The target is a polymer-forming cytoskeletal protein from Alphaproteobacteria.

Target sequence: MSEITYISKEVSVEGVLEADDLKVVVAGSFSGNINANEVILEEGSRFDGEVDARIIVIEGELKGKVKSYQLKVSETARVDGELQTNSIEVASGAEIAGSISRVS

Starting nanobody sequence, numbered sequentially along the chain: EVQLVESGGGLVQTGDSLRLSCAASGSILSSDRMAWFRQAPGKQRELVARVIDEDYPYYADFAKVRFTISRDTAKQTVYLQMSSLRPEDTAVYYCAVLSGSTTYWGQGTQVTVSS

Structure prediction before any mutation:
Amino acid sequence: MSEITYISKEVSVEGVLEADDLKVVVAGSFSGNINANEVILEEGSRFDGEVDARIIVIEGELKGKVKSYQLKVSETARVDGELQTNSIEVASGAEIAGSISRVS
Amino acid sequence: EVQLVESGGGLVQTGDSLRLSCAASGSILSSDRMAWFRQAPGKQRELVARVIDEDYPYYADFAKVRFTISRDTAKQTVYLQMSSLRPEDTAVYYCAVLSGSTTYWGQGTQVTVSS
Repeated sequence: MSEITYISKEVSVEGVLEADDLKVVVAGSFSGNINANEVILEEGSRFDGEVDARIIVIEGELKGKVKSYQLKVSETARVDGELQTNSIEVASGAEIAGSISRVS
Repeated sequence: EVQLVESGGGLVQTGDSLRLSCAASGSILSSDRMAWFRQAPGKQRELVARVIDEDYPYYADFAKVRFTISRDTAKQTVYLQMSSLRPEDTAVYYCAVLSGSTTYWGQGTQVTVSS
């Protein structure tokens, strides 16, 4: 059994997802809060709210707040908001509107 | 530390089928994404499909109908079954493993579809 929560492309979720030690993969839409060990917002996904995880990979659209230890903003990503992380990689082609700050 | 070995490319005709394979050495998790990308001459590399574990495939729009991705987690191997091939599918096909924020790439295998 894989240790993931998968929100498929056809699904829209509103709420709070507490998945402390797990991986969350969002291919569809999520509005609200996610807490997990690793979160992947896949290309074509839409996220609106706050995401807090050790590793966050953004390939889709995010509006809101990100708190992570490692953050990757992929070439397909479109981000509008506040990114708070210890380490960030931004690929050529990514779009970011807002602020980036380091967590010490 | 993760190495990817691709096979199955070649020259085929329009309408033919072809199956690509890619085996990963080194330590990967079933929850890591294994994927196929392709790059045609003069174009940017684009996702074809990816799969998580054996249960969660995802396809680019151009691939949804004609291509099938599958994965054998015990062998750490991903497959791409391509059918009804067209000249526009001509590209170098790359295997990838996306583990955390790190991406590992294979060397690529050429697929050429003649009319």

All structures and outcomes here are computed predictions, not laboratory measurements.

## Variant 1: R50Y/G100E

Predicted affinity for the R50->Y/G100->E variant drops sharply, and the starting design stays the running best. Binder R50, in CDR2, hydrogen-bonds to target Y6 and forms a salt bridge with target E42, which tyrosine cannot reproduce. G100, in CDR3, lies near target E38, where a glutamate could be repelled. The variant cannot be placed reliably on the target, so both explanations are inferences from the old contacts.

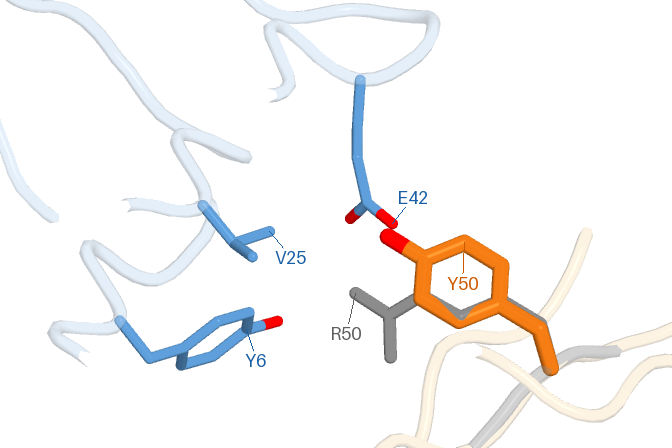
R50->Y is overlaid on the earlier pose, with the old side chain gray, the new one orange and target Y6, V25 and E42 blue. Throughout, dashed lines are the polar contacts of just the one model drawn; the text goes by what most predictions agree on, which may be fewer bonds.

## Variant 2: G100Y/S101W

Against the running best, G100->Y/S101->W likely loses heavily on binding. In CDR3, G100 only grazes target E38, I55 and V57, while S101 rests against target K72. No dependable binding arrangement emerges with the two aromatic rings, perhaps because the loop sits too close to these target strands to accommodate them.

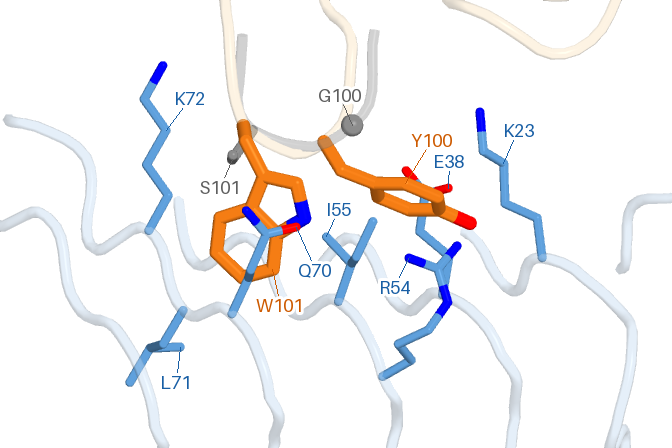
G100->Y/S101->W is overlaid on the earlier pose near target E38, I55, Q70 and K72.

## Variant 3: Y58E/S101A

The thing to know about Y58->E/S101->A is that it strengthens the predicted interaction with the target. In CDR2, Y58 hardly reaches target K9 and E43, whereas E58 hydrogen-bonds to target Y6 and lies against K9, whose positive charge suits a glutamate. Binder R50 also gains packing against that tyrosine.

In CDR3, A101 keeps serine's contact with target K72 and adds a backbone hydrogen bond to it, along with packing against target Q70. The smaller side chain may let the loop settle closer. Either substitution could drive the gain, and both are carried forward in the new running best.

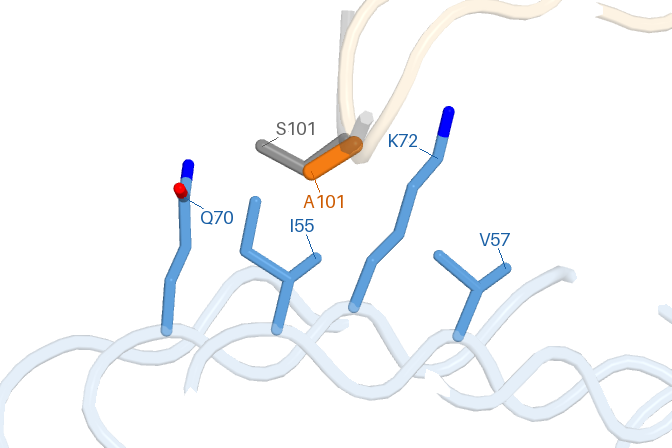
S101->A is shown with target I55, V57, Q70 and K72.

## Variant 4: R33L/G100A

Predicted affinity for R33->L/G100->A falls steeply. R33, in CDR1, does two jobs: it packs against target I40 and forms salt bridges with target E42 and E59. Leucine offers hydrocarbon but no charge, which may be why the variant has no convincing placement. The methyl group added at binder position 100 could also contribute.

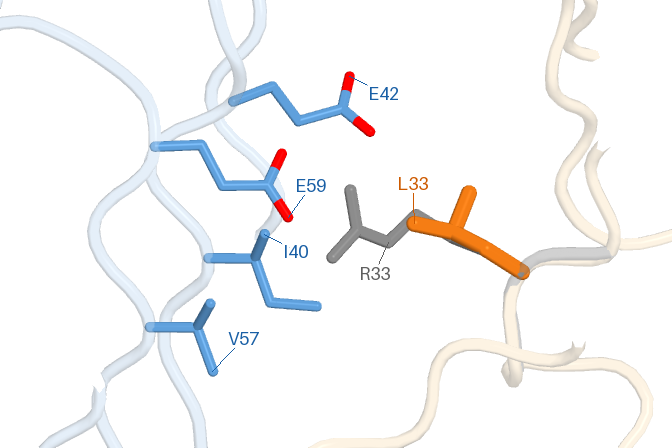
R33->L is overlaid on the earlier pose near target I40, E42, V57 and E59.

## Variant 5: D53F/L98Q

Compared with the running best, D53->F/L98->Q likely binds far more weakly. By now D53 in CDR2 only brushes target S2, as L98 in CDR3 does target E59. Such light contacts do not explain why the modelled complex becomes unreliable. Residues that touch little are not necessarily free to change.

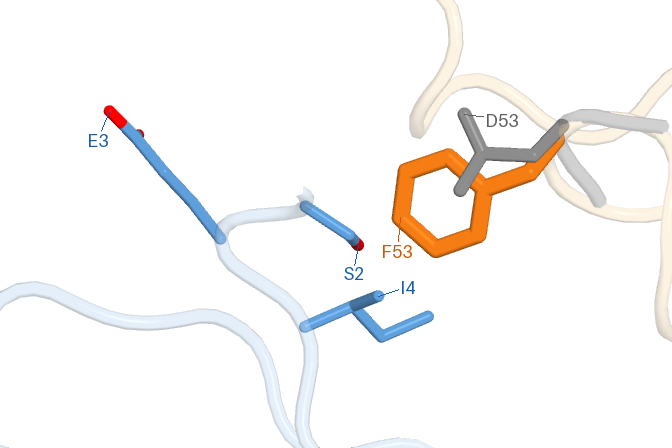
D53->F is overlaid on the earlier pose near target S2, E3 and I4.

## Variant 6: I28V/A101S

The main point about I28->V/A101->S is that it greatly weakens the predicted interaction. I28, in CDR1, has no consistent target contact, and restoring serine may disturb the fit against target Q70 and K72. Yet the starting design docks with that serine, while this variant has no clear placement. Contacts alone leave this unexplained, though I28 might help shape its loop.

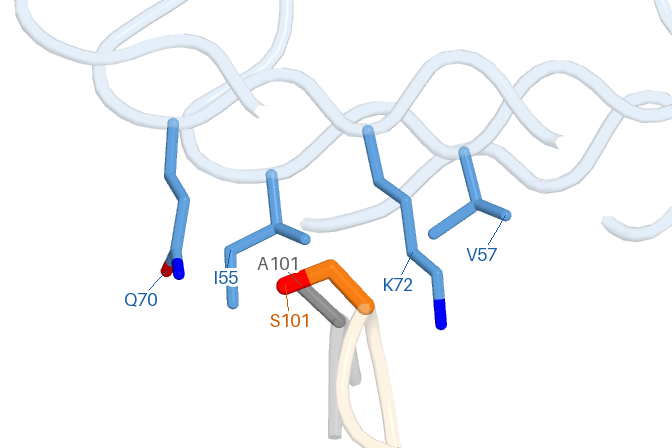
A101->S is overlaid on the earlier pose near target Q70 and K72.

## Variant 7: R33F/G100K

Computed affinity for R33->F/G100->K goes far down. Phenylalanine cannot replace the arginine's salt bridges to target E42 and E59. A lysine in CDR3 might in principle pair with target E38, but no trustworthy complex emerges to support that idea.

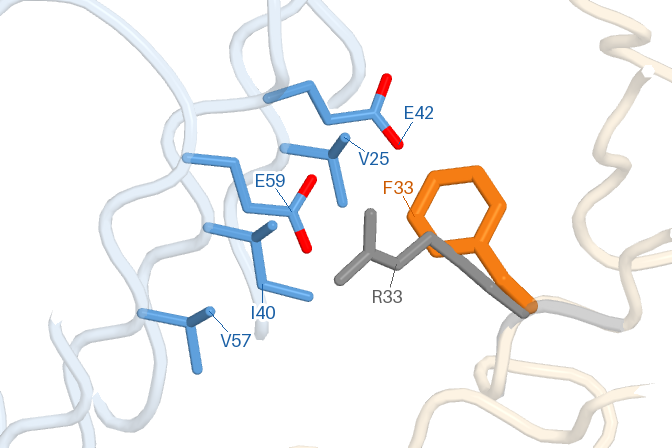
R33->F is overlaid on the earlier pose near target I40, E42 and E59.

## Variant 8: Y56I/T103Y

Against the running best, Y56->I/T103->Y likely loses by a wide margin. In CDR2, I56 packs against target Y6 as the tyrosine does. In CDR3, Y103 trades threonine's hydrogen bond to target K72 for packing, and hydrogen-bonds to target E59 and S74.

Elsewhere, binder D32 loses its salt bridge to target K23, and binder R33 and I52 lose their packing against target I40 and Y6, respectively. The local gains may come at the cost of the overall fit.

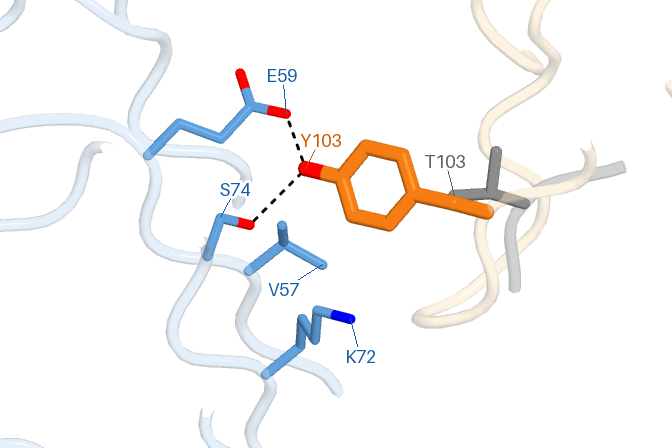
T103->Y is shown with target V57, E59, K72 and S74.

## Variant 9: R50Y/A101Q

What matters about R50->Y/A101->Q is that it is expected to weaken binding severely. Tyrosine again removes the salt bridge to target E42, while glutamine needs more room than alanine beside target Q70 and K72. Either could account for the lack of a reliable placement.

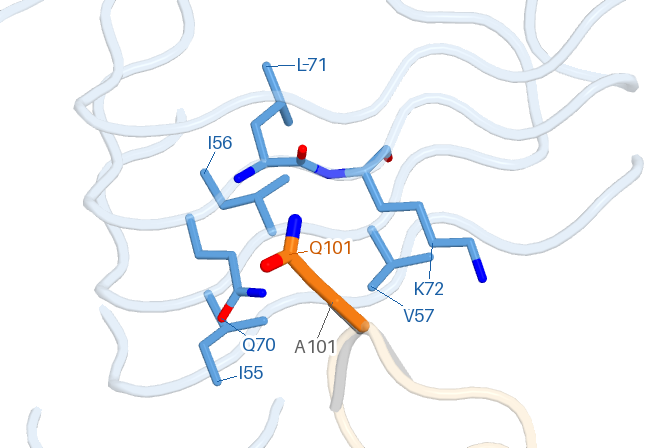
A101->Q is overlaid on the earlier pose near target I55, V57, Q70 and K72.

## Variant 10: R33L/A101D

Predicted affinity for R33->L/A101->D plunges. Leucine gives up the pairing with target E42 and E59. Aspartate might seem a good partner for target K72, but a carboxylate is costly to bury where a methyl group packs. With no credible complex, the two effects cannot be separated.

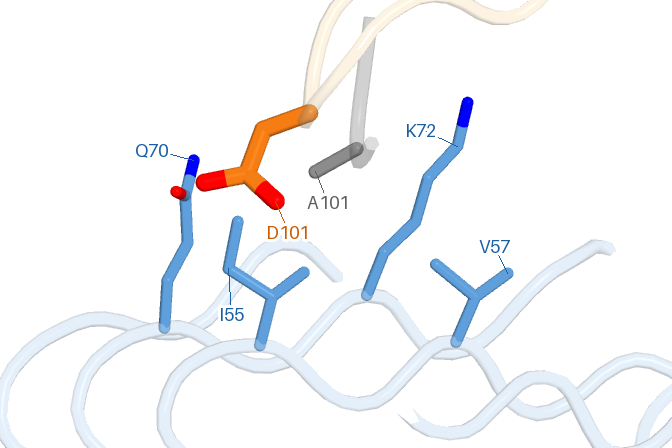
A101->D is overlaid on the earlier pose near target I55, V57, Q70 and K72.

## Variant 11: I52R/D53I

Set against the running best, I52->R/D53->I likely loses badly on binding. I52, in CDR2, sits on a hydrophobic patch formed by target I4, Y6 and V25. Arginine's charge probably suits that patch poorly, and replacing the neighboring aspartate may alter the loop. The variant's position on the target is unresolved.

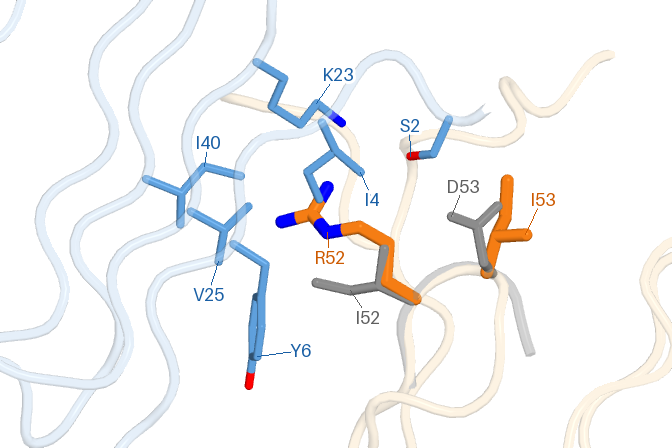
I52->R/D53->I is overlaid on the earlier pose near target S2, I4, Y6 and V25.

## Variant 12: I52M/D53E

The thing to know about I52->M/D53->E is that it greatly weakens modelled binding. Methionine stays hydrophobic and glutamate stays acidic, yet the variant has no well-defined placement. The patch at target I4, Y6 and V25 may prefer isoleucine's branched shape, or the loop may depend on the shorter aspartate.

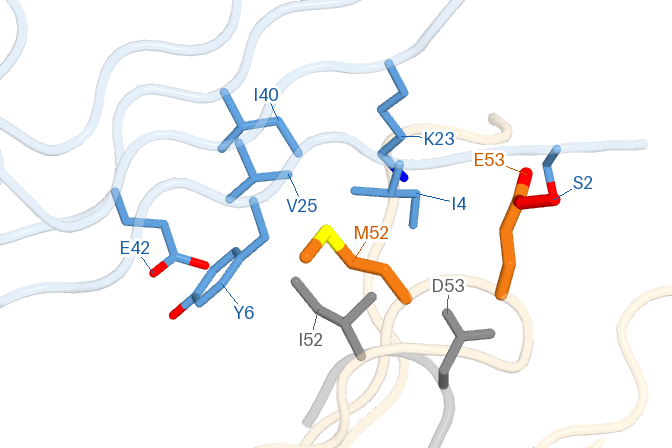
I52->M/D53->E is shown with target S2, I4, Y6 and V25.

## Variant 13: S31D/Y56G

Expected affinity for S31->D/Y56->G goes down sharply. S31, in CDR1, hydrogen-bonds to target K23 through its backbone, which aspartate could also do. Glycine, however, removes the side chain resting on target Y6 and makes CDR2 more flexible, a plausible reason why no reliable complex appears.

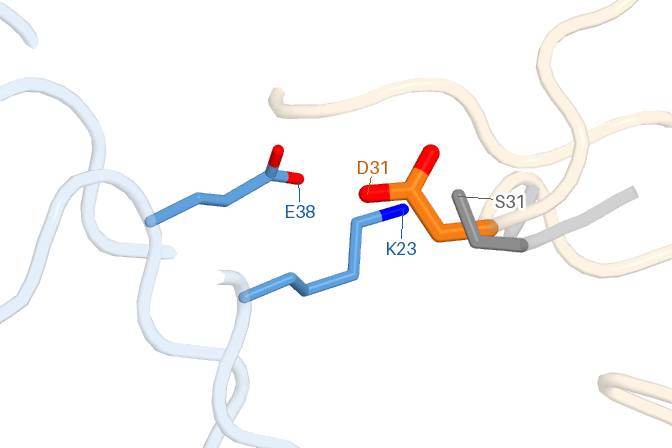
S31->D is overlaid on the earlier pose near target K23 and E38.

## Variant 14: S31N/R33H

Against the running best, S31->N/R33->H likely binds much less well. Asparagine could retain the backbone bond to target K23, but histidine is shorter than arginine and mostly neutral, making it a poor partner for target E42 and E59. The placement is again uncertain, as with the earlier R33 replacements.

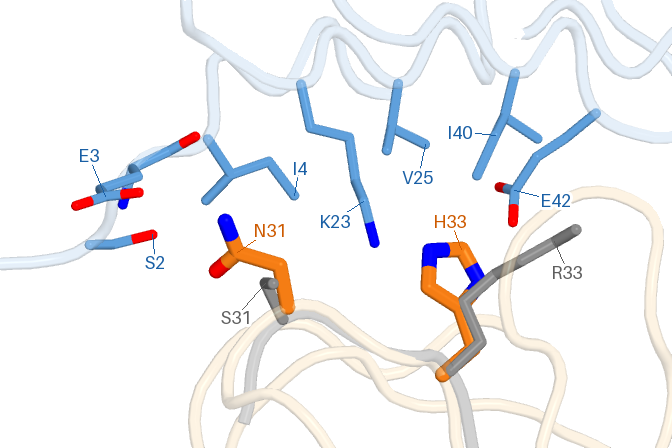
S31->N/R33->H is overlaid on the earlier pose near target K23, I40 and E42.

## Variant 15: S31D/Y56I

The main point about S31->D/Y56->I is that it strengthens the predicted interaction, so both substitutions join the running best. D31 keeps the backbone hydrogen bond to target K23 and now packs against this oppositely charged residue, while I56 maintains contact with target Y6. The gain comes even though binder D32 loses its salt bridge to that lysine, and binder R50 and I52 stop packing against that tyrosine.

Variant 13 differs only in having glycine at position 56, so isoleucine is clearly preferred there. Whether it beats tyrosine is unknown, since I56 also appears in the much weaker variant 8.

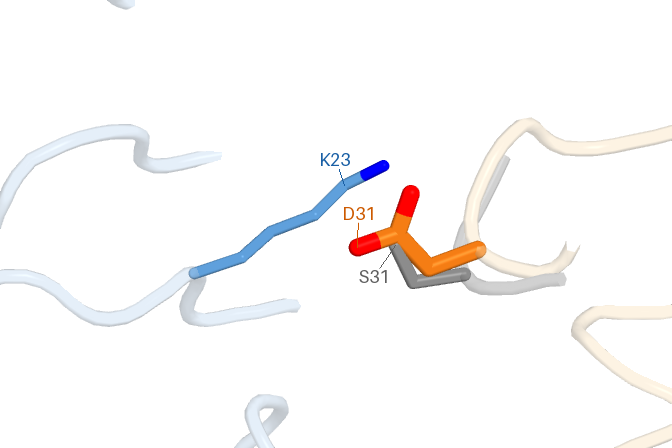
S31->D is shown with target K23.

## Variant 16: D31T/G100R

Predicted affinity for D31->T/G100->R falls a long way. Threonine removes the negative charge beside target K23, and arginine adds bulk where glycine skims target E38, I55 and V57. Either change might explain why the variant cannot be docked convincingly.

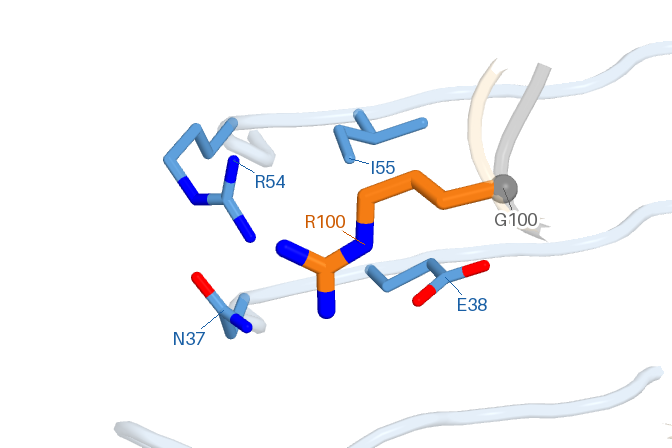
G100->R is overlaid on the earlier pose near target N37, E38, R54 and I55.

## What the predictions favor

The best design overall is variant 15, which carries S31->D/Y56->I/Y58->E/S101->A. Its predicted binding is far better than the starting design's, and its interface is modelled with moderate confidence.

Final sequence: EVQLVESGGGLVQTGDSLRLSCAASGSILSDDRMAWFRQAPGKQRELVARVIDEDIPEYADFAKVRFTISRDTAKQTVYLQMSSLRPEDTAVYYCAVLSGATTYWGQGTQVTVSS

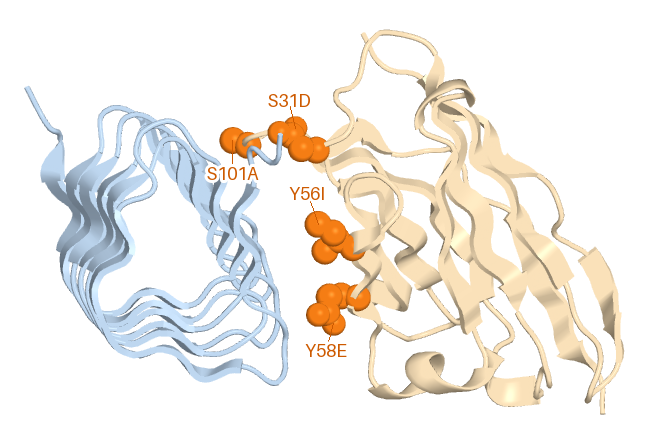
The final complex shows the target in pale blue and the binder in pale orange, with side chains that differ from the start as orange spheres.

The predictions favor arginines at binder positions 33 and 50, both pairing with target E42, with R33 also reaching target E59 and I40. They favor hydrophobic side chains in CDR2, with I52 on target I4 and V25, and I56 on target Y6. Acidic residues appear to suit the target's lysines: binder D31 meets target K23, and binder E58 engages target K9 and Y6. The backbone of binder Y59 also bonds to target K9, although framework K64 brings a like charge close. In CDR3, small residues are favored: G100, A101 against target Q70 and K72, and T103 hydrogen-bonding to that lysine.

The predictions argue against removing either arginine, replacing I52, stripping position 56 to glycine, or enlarging positions 100, 101 and 103. Because the substitutions come in pairs, most of these preferences are inferred from combined effects.